# Side-chain swaps in an antibody Fv against a Pseudomonas TetR family regulator

The starting design is an antibody Fv set against a helical surface of a TetR family transcriptional regulator from Pseudomonas.

Target sequence: MAFDRTQQLEQALLAVIAAATKMGVSSDALCAEAVGGLMADRNWQWSLSEHKHGAADEIEEALTKYLLAGVAKSPPTYRESPLL

Starting design: VH: QVQLQESGAEVMKPGASVKISCKATGYIFRLHPMEWVKQRPGHGLEWIGEISLLTSYRYYNEKFKGKATFTADTSSNTAYMQLSSLTSEDSAVYYCARKDKLVDYWGQGTTLTVSS VL: DIELTQSPATLSVTPGDSVSLSCRASQSISDKLHWYQQKSHESPRLLIKYASTLESGIPSRFSGSGSGTDFTLSINSVETEDFGMYFCQQSSGRPFTFGGGTKLEIK

Co-folded model of the target and the binder:
Amino acid sequence: MAFDRTQQLEQALLAVIAAATKMGVSSDALCAEAVGGLMADRNWQWSLSEHKHGAADEIEEALTKYLLAGVAKSPPTYRESPLL
Amino acid sequence: QVQLQESGAEVMKPGASVKISCKATGYIFRLHPMEWVKQRPGHGLEWIGEISLLTSYRYYNEKFKGKATFTADTSSNTAYMQLSSLTSEDSAVYYCARKDKLVDYWGQGTTLTVSS
Amino acid sequence: DIELTQSPATLSVTPGDSVSLSCRASQSISDKLHWYQQKSHESPRLLIKYASTLESGIPSRFSGSGSGTDFTLSINSVETEDFGMYFCQQSSGRPFTFGGGTKLEIK
């Protein structure tokens, strides 16, 4: 996967998480439902079983990054950094 | 500094159950999944599974489904693994390990001995 | 399951020697191969992540290379504290799996 494509997908996922919380949906609840759906092979017609673990990992990593940005004393350049 | 402190060694009889604890300090507990690994002499290291503390999802190696059960208490920063219906094949050292995309810190290990 | 095969099983060397340890995966795992050291009576310690990235605090005499299915851990000028077990582990697919290990021992 091209580097730009990967960064674009990560940013899109973070934006969806952020928008959901602005709409009053807990980011924990949102991501837990999404991971549960992926791992249960629910009738999401676009979901492929061979990608479920990787997709669940991407959700976990995005949620972690979203939460860490809320804890940092100053906004990071959206890379994995120690808390300041 | 990251530390994972496991509960002490256990000697158990076949058919019993045991619960191993792993107390985490030095990091934000719920932001890192916890892994569990079995080590036996001559059998190397076996991944038992993983619990996500953000999503509550539990990933089990199929080999350990029905044997291992993961729980966690975020208020005490402690992860648990219960092993049921113990046999001599369960005698091993069990590690908890923190995941930060990959395993980066390991507990000291809990030795379990199952003998009649 | 993705199988990791480590070779050799044992390396007997003198301090100062340079060595290479092999780990081969049963299918491509990209760069999602990590190396751990386990000394006698200790828990494993992370050395190399993502095939080639040295973990913070690990001496620069350790290095890793490879991608896909063939991976190598190299130790330039082995020191006495380096003797012990070395494991590779893949994180490309669950269940995560470990290689059988290479024992580095003093000749």

Residues are numbered sequentially along each chain. H: and L: mark the antibody's heavy and light chains, and unprefixed residues belong to the target. All structures and effects on binding here come from computation, not experiment.

The heavy chain makes most of the contacts. CDR-H1 reaches Asp28, Glu60, Leu67 and Leu68, while CDR-H2 covers a largely nonpolar patch including Val35, Met39 and Leu63. CDR-H3 and CDR-L3 both bring positive charge to Asp57. This design is the current lead until a variant surpasses it.

## H:Leu31 to Pro and H:Tyr59 to Phe

H:Leu31, in CDR-H1, rests against Leu67 and Leu68, and H:Tyr59, in CDR-H2, against Met39 and His53. In this variant, predicted binding is far weaker than in the current lead. No reliable pose emerges. Proline may distort the loop, though the missing tyrosine hydroxyl could also matter.

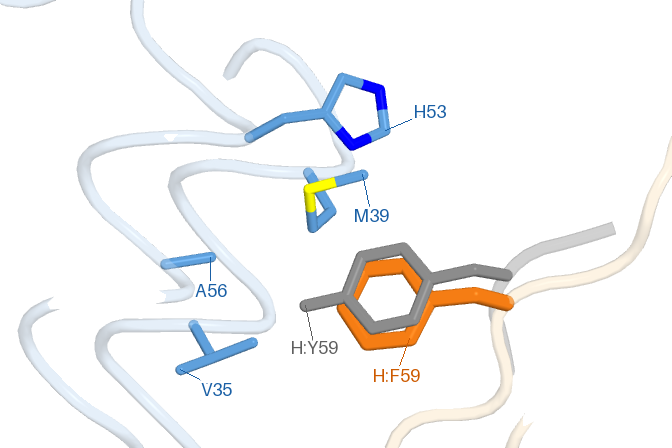
H:Tyr59 to Phe near Val35, Met39 and His53, with the old side chain gray, the new one orange and target residues blue. Each close-up shows one of several predicted models, with close polar atoms joined by dashes; the text counts only contacts that most of the models share.

## H:Lys99 to Arg and H:Lys101 to Arg

In CDR-H3, H:Lys99 forms a salt bridge with Asp57, and H:Lys101 lies against Glu61. These swaps presumably make the binder far inferior to the current lead. The model cannot place it with confidence. Both charges survive, so the bulk or shape of one or both arginines may be responsible.

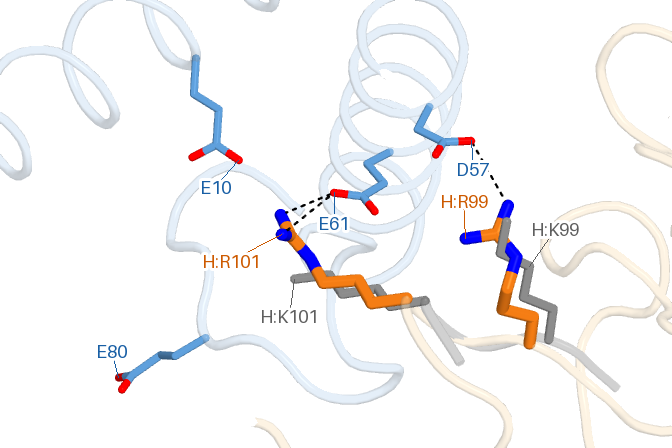
H:Lys99 to Arg and H:Lys101 to Arg, with Asp57 and Glu61.

## H:Pro33 to Asn, H:Ser52 to Lys and H:Thr55 to Glu

H:Pro33 of CDR-H1 touches Glu60. In CDR-H2, H:Ser52 hydrogen-bonds to that same glutamate, and H:Thr55 meets Ala32 and Val35. Engineered into the current lead, the swaps greatly loosen predicted binding. The pose is uncertain, but a new carboxylate plausibly suits neither the nonpolar patch nor nearby Glu60.

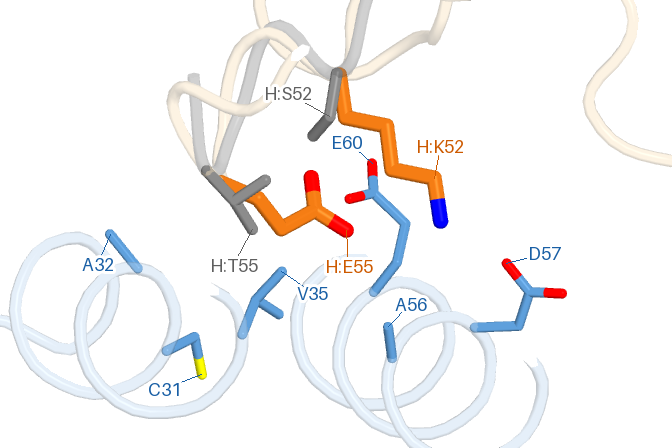
H:Ser52 to Lys and H:Thr55 to Glu on the earlier design's pose, with Ala32, Val35 and Glu60.

## H:Ser52 to Pro, H:Leu54 to Gly and H:Tyr57 to Lys

Within CDR-H2, H:Ser52 bonds to Glu60, H:Leu54 contacts Glu60, Leu63, Thr64 and Leu67, and H:Tyr57 covers Val35 and Met39. The variant's computed binding is much weaker than the current lead's. No dependable pose remains, perhaps because the swaps remove packing surface and alter the loop's flexibility together.

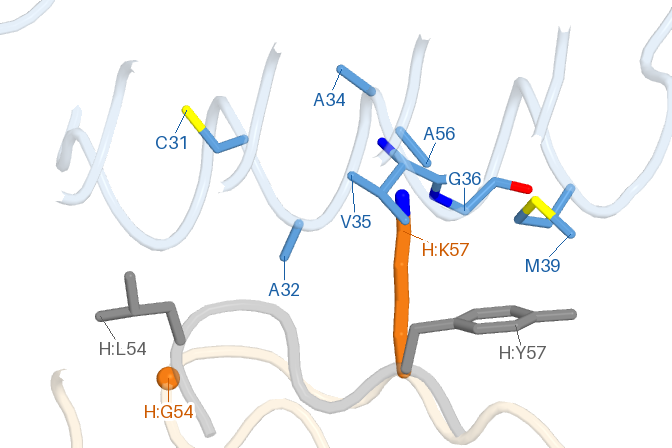
H:Leu54 to Gly and H:Tyr57 to Lys on the earlier design's pose, with Cys31, Val35 and Met39.

## H:Arg30 to Tyr and L:Ser92 to Arg

H:Arg30, in CDR-H1, makes a salt bridge with Asp28, while L:Ser92, in CDR-L3, has no stable partner. The pair presumably makes the binder superior, and this variant becomes the current lead.

In a shifted pose, H:Tyr30 has no lasting contact, but L:Arg92 hydrogen-bonds to the Glu50 backbone and L:Arg94 gains a backbone hydrogen bond with His53. These light-chain bonds may outweigh the lost salt bridge and some lost CDR-H2 packing.

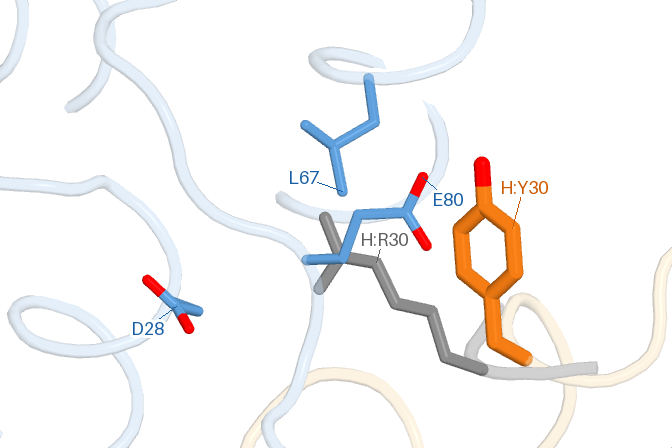
H:Arg30 to Tyr, with Asp28 and Leu67.

## H:Tyr30 to Asn, H:Tyr59 to Gln and L:Ser91 to Lys

H:Tyr30 has no steady partner, H:Tyr59 now lies on Val35 and Met39, and L:Ser91 of CDR-L3 grazes Asp57. Introduced into the current lead, the swaps sharply loosen modelled binding. No trustworthy pose results. Glutamine may cover the nonpolar patch poorly, or lysine may crowd its neighbours.

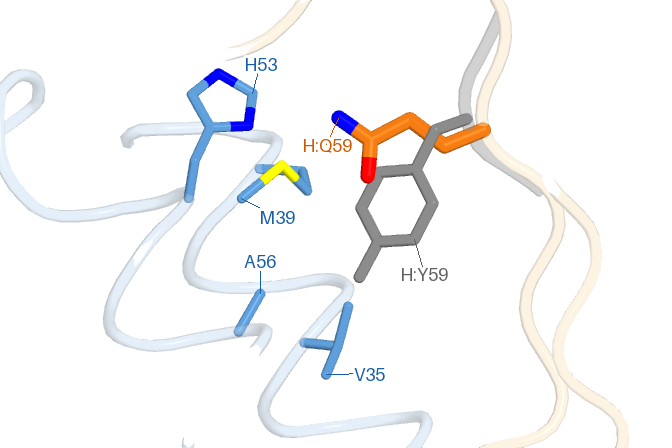
H:Tyr59 to Gln on the earlier design's pose, with Val35, Met39 and His53.

## H:Leu31 to Ile, H:Tyr57 to Asp and L:Gly93 to Met

H:Leu31 contacts Thr64 and Leu68, H:Tyr57 spans Val35, Gly36 and Met39, and L:Gly93 of CDR-L3 brushes His53. In this variant, binding is predicted to be far weaker than in the current lead. The pose is unresolved. Replacing an aromatic ring with a charge on a nonpolar surface is one likely cost.

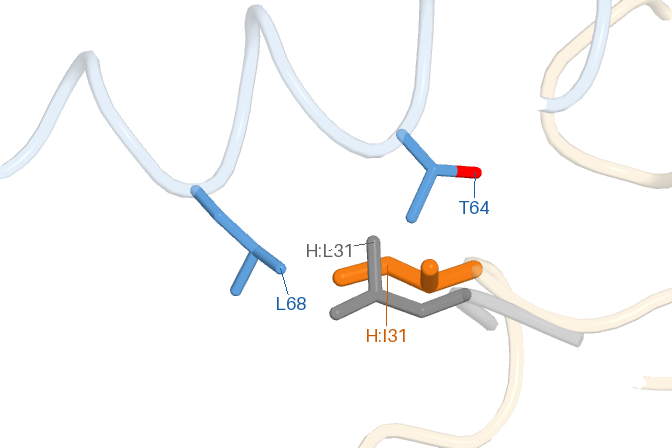
H:Leu31 to Ile on the earlier design's pose, with Thr64 and Leu68.

## H:Leu53 to Asp and H:Ser56 to Asp

In CDR-H2, H:Leu53 makes no sustained contact, and H:Ser56 only skims Pro82. The swaps presumably leave the binder greatly inferior to the current lead. No convincing pose is found. Lost contacts hardly explain this, but the acidic target surface may repel the added charges.

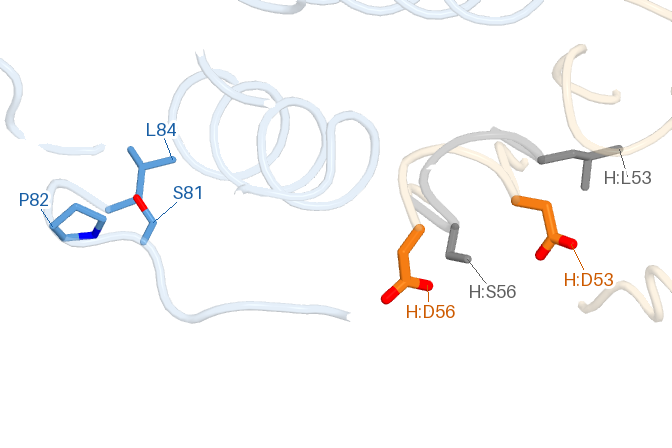
H:Leu53 to Asp and H:Ser56 to Asp, with Ser81, Pro82 and Leu84.

## H:Leu54 to Lys and H:Thr55 to Leu

H:Leu54 lies against Glu60, Leu63 and Thr64, and H:Thr55 against Cys31 and Ala32. Built into the current lead, these swaps tighten predicted binding, and both are carried forward.

H:Lys54 keeps the packing while adding a salt bridge to Glu60 and a hydrogen bond to Thr64. Lysine probably fits because its hydrocarbon stem packs while its charged tip finds polar partners. H:Leu55 meets Cys31, Val35 and Glu60. As the pose shifts, H:Tyr30 hydrogen-bonds to Asp28 and H:Ile28 reaches Val71, although H:Ser52 releases Glu60.

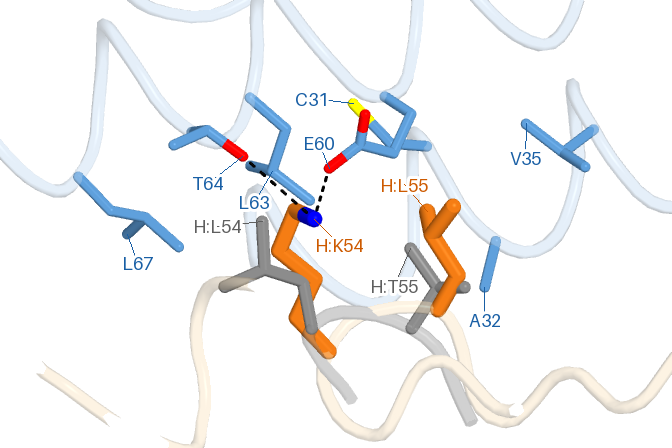
H:Leu54 to Lys and H:Thr55 to Leu, with Cys31, Val35, Glu60, Leu63 and Thr64.

## H:Pro33 to Ile, H:Leu55 to Ile and L:Arg92 to Asn

H:Pro33 touches Glu60, H:Leu55 contacts Cys31, Val35 and Glu60, and L:Arg92 bonds to the Glu50 backbone. The variant's modelled binding is weaker than the current lead's. Both isoleucines keep the packing, but L:Asn92 merely grazes His53, and the shifted pose separates H:Tyr30 from Asp28. Losing anchors at both edges may outweigh a restored bond from H:Ser52 to Glu60.

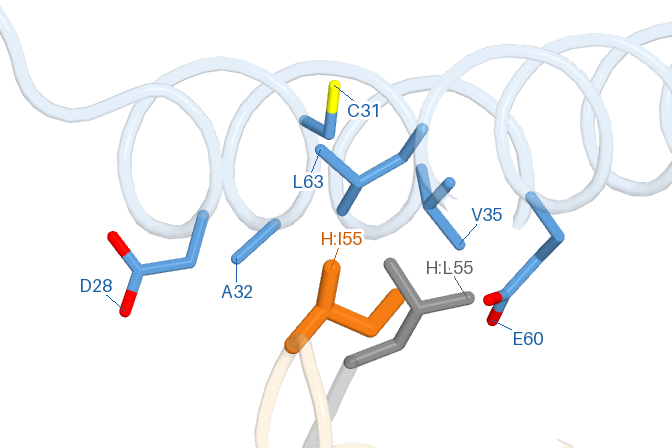
H:Leu55 to Ile, with Cys31, Ala32, Val35 and Glu60.

## H:Leu31 to Thr and H:His32 to Lys

In CDR-H1, H:Leu31 rests on Leu67 and Leu68 and hydrogen-bonds through its backbone to Thr64, which H:His32 brushes. The pair presumably makes the binder far inferior to the current lead. H:Thr31 retains the bond and Leu67 but loses Leu68, which H:Ile28 picks up. H:Lys32 makes only glancing contacts. Poorer hydrophobic cover may contribute, though these modest changes do not explain so large a drop.

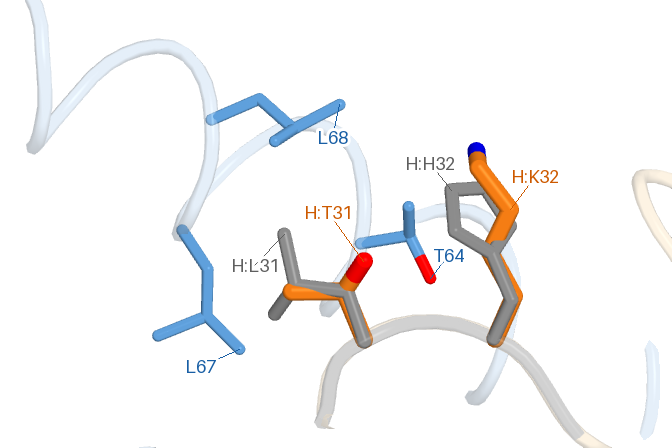
H:Leu31 to Thr and H:His32 to Lys, with Thr64, Leu67 and Leu68.

## H:Lys54 to Ser and L:Gly93 to Ser

H:Lys54 bonds to Glu60 and Thr64 and leans on Leu63, while L:Gly93 skims His53. Placed in the current lead, the swaps loosen computed binding. H:Ser54 only grazes Asp28 and Leu63, and is probably too short to replace lysine. In the shifted pose, L:Ser93 settles against His53 and H:Lys99 pairs with Glu60, apparently without making up the loss.

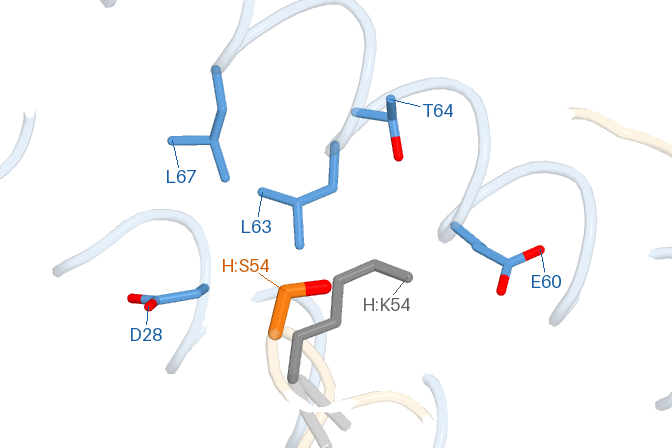
H:Lys54 to Ser, with Asp28, Glu60, Leu63 and Thr64.

## H:Tyr30 to His, H:His32 to Ser and L:Arg94 to Asp

H:Tyr30 bonds to Asp28, and H:His32 brushes Thr64. L:Arg94, in CDR-L3, holds His53 and forms a salt bridge with Asp57. In this variant, expected binding is far weaker than in the current lead. The model finds no secure pose. Reversing the charge beside Asp57 plausibly turns attraction into repulsion.

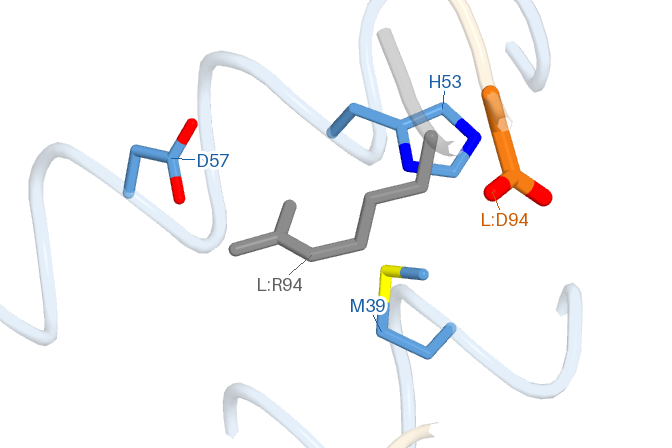
L:Arg94 to Asp on the earlier design's pose, with Met39, His53 and Asp57.

## H:Leu55 to Trp and L:Ser91 to His

H:Leu55 sits among Cys31, Val35 and Glu60, and L:Ser91 lightly touches Asp57. These swaps presumably render the binder much inferior to the current lead. No reliable pose appears. Both add bulk, and tryptophan may overfill a site that accommodates threonine, leucine and isoleucine.

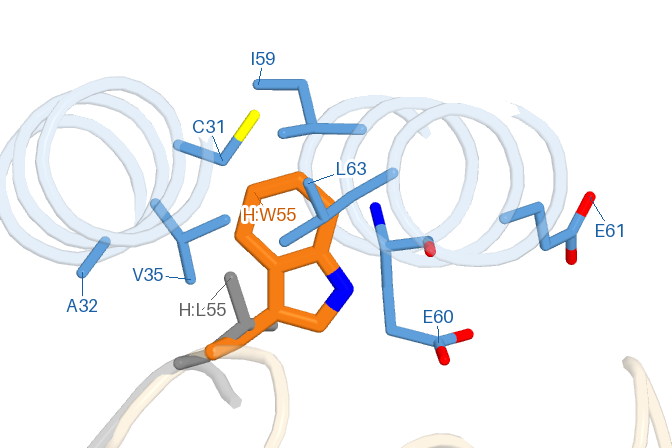
H:Leu55 to Trp on the earlier design's pose, with Cys31, Val35, Glu60 and Leu63.

## H:His32 to Thr and H:Lys54 to Leu

H:His32 grazes Thr64, while H:Lys54 engages Glu60, Leu63 and Thr64. Engineered into the current lead, the swaps greatly loosen predicted binding. H:Thr32 has no stable contact, and H:Leu54 lies on Leu63 and Leu67 without lysine's polar bonds. The pose shifts, costing the Asp28 and Val71 contacts, although H:Lys99 gains Glu60 and L:Arg92 gains His51. Lysine may therefore help position neighbouring CDR-H1, but the histidine swap could also be responsible.

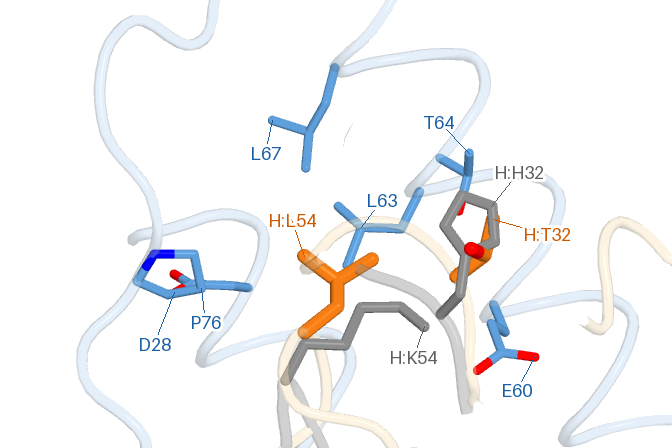
H:His32 to Thr and H:Lys54 to Leu, with Glu60, Leu63, Thr64 and Leu67.

## H:Lys99 to Arg, H:Leu102 to Pro and L:Gly93 to Asn

H:Lys99 pairs with Asp57, its CDR-H3 neighbour H:Leu102 has no steady target contact, and L:Gly93 skims His53. In this variant, predicted binding is stronger, making it the current lead.

H:Arg99 bridges both Asp57 and Glu60, as its broad guanidinium group allows. L:Asn93 rests against His53, and H:Pro102 has no lasting contact. The same arginine appeared in a much weaker variant alongside H:Lys101 to Arg, so either that companion swap was costly or the surrounding design matters.

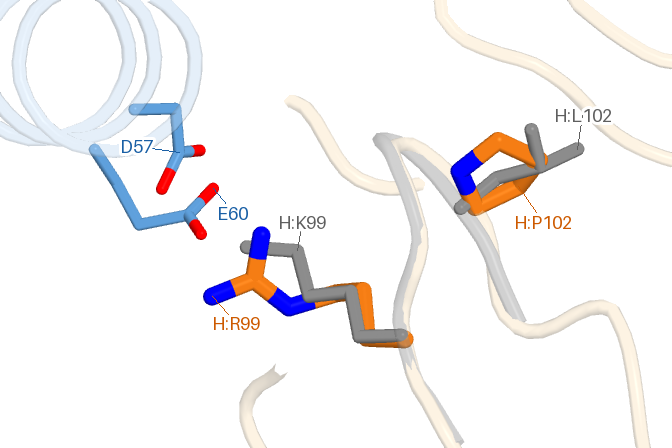
H:Lys99 to Arg and H:Leu102 to Pro, with Asp57 and Glu60.

## L:Lys32 to Leu and L:Ser91 to Phe

L:Lys32, in CDR-L1, brushes Gly54, and L:Ser91 brushes Asp57. The swaps presumably make the binder inferior to the current lead. L:Leu32 loses contact, L:Phe91 still only grazes Asp57, and H:Arg99 loses its bridge to Glu60. The ring may disturb that charge network, and removing lysine may reduce attraction to the acidic surface.

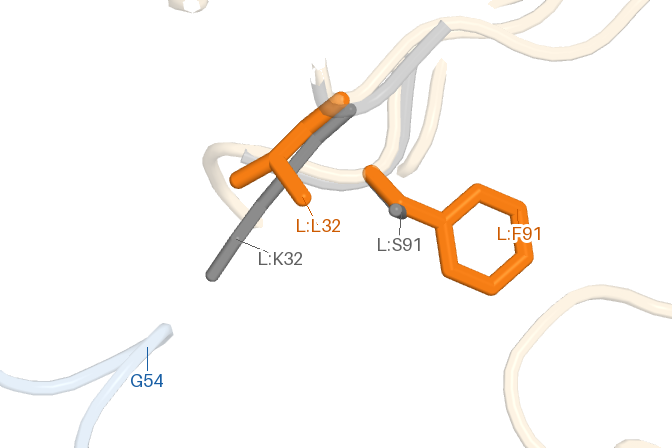
L:Lys32 to Leu and L:Ser91 to Phe, with Gly54.

## The resulting design

The best design carries H:Tyr30, H:Lys54, H:Leu55, H:Arg99, H:Pro102, L:Arg92 and L:Asn93. It is predicted to bind far better than the starting design, with a confidently modelled interface.

Final design: VH: QVQLQESGAEVMKPGASVKISCKATGYIFYLHPMEWVKQRPGHGLEWIGEISLKLSYRYYNEKFKGKATFTADTSSNTAYMQLSSLTSEDSAVYYCARRDKPVDYWGQGTTLTVSS VL: DIELTQSPATLSVTPGDSVSLSCRASQSISDKLHWYQQKSHESPRLLIKYASTLESGIPSRFSGSGSGTDFTLSINSVETEDFGMYFCQQSRNRPFTFGGGTKLEIK

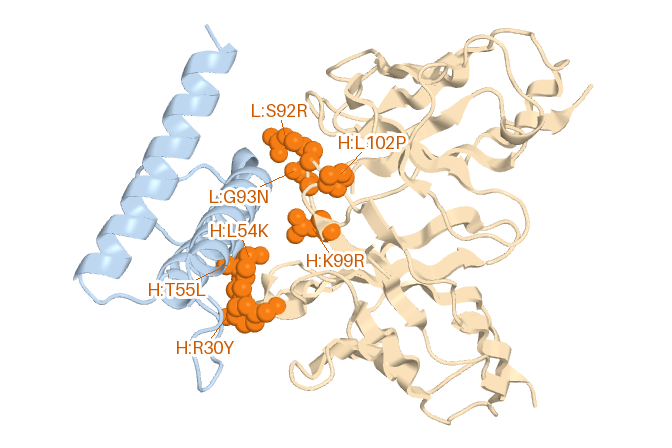
The whole final complex, with the target pale blue, the binder pale orange and side chains that differ from the start as orange spheres.

## What this target wants from a binder

Every variant combines swaps, so individual preferences remain inferences. The predictions favor long, positive side chains around Asp57 and Glu60: H:Lys54, H:Arg99 and L:Arg94, with H:Lys101 beside Glu61.

They also favor nonpolar cover on either side. H:Leu31 lies on Leu67 and Leu68, and H:Ile28 on Val71. Medium-sized H:Leu55 fits against Cys31 and Val35, while aromatic H:Tyr57 and H:Tyr59 cover Met39. At the edges, H:Tyr30 hydrogen-bonds to Asp28, L:Arg92 reaches the Glu50 backbone, and L:Asn93 rests on His53.

The predictions argue against new acidic residues in CDR-H2 or at L:Arg94, short or purely nonpolar replacements for H:Lys54, tryptophan in place of H:Leu55, and larger side chains at L:Ser91. Every variant that replaces H:Leu31 or H:His32 also fares much worse in the model, so both are best retained.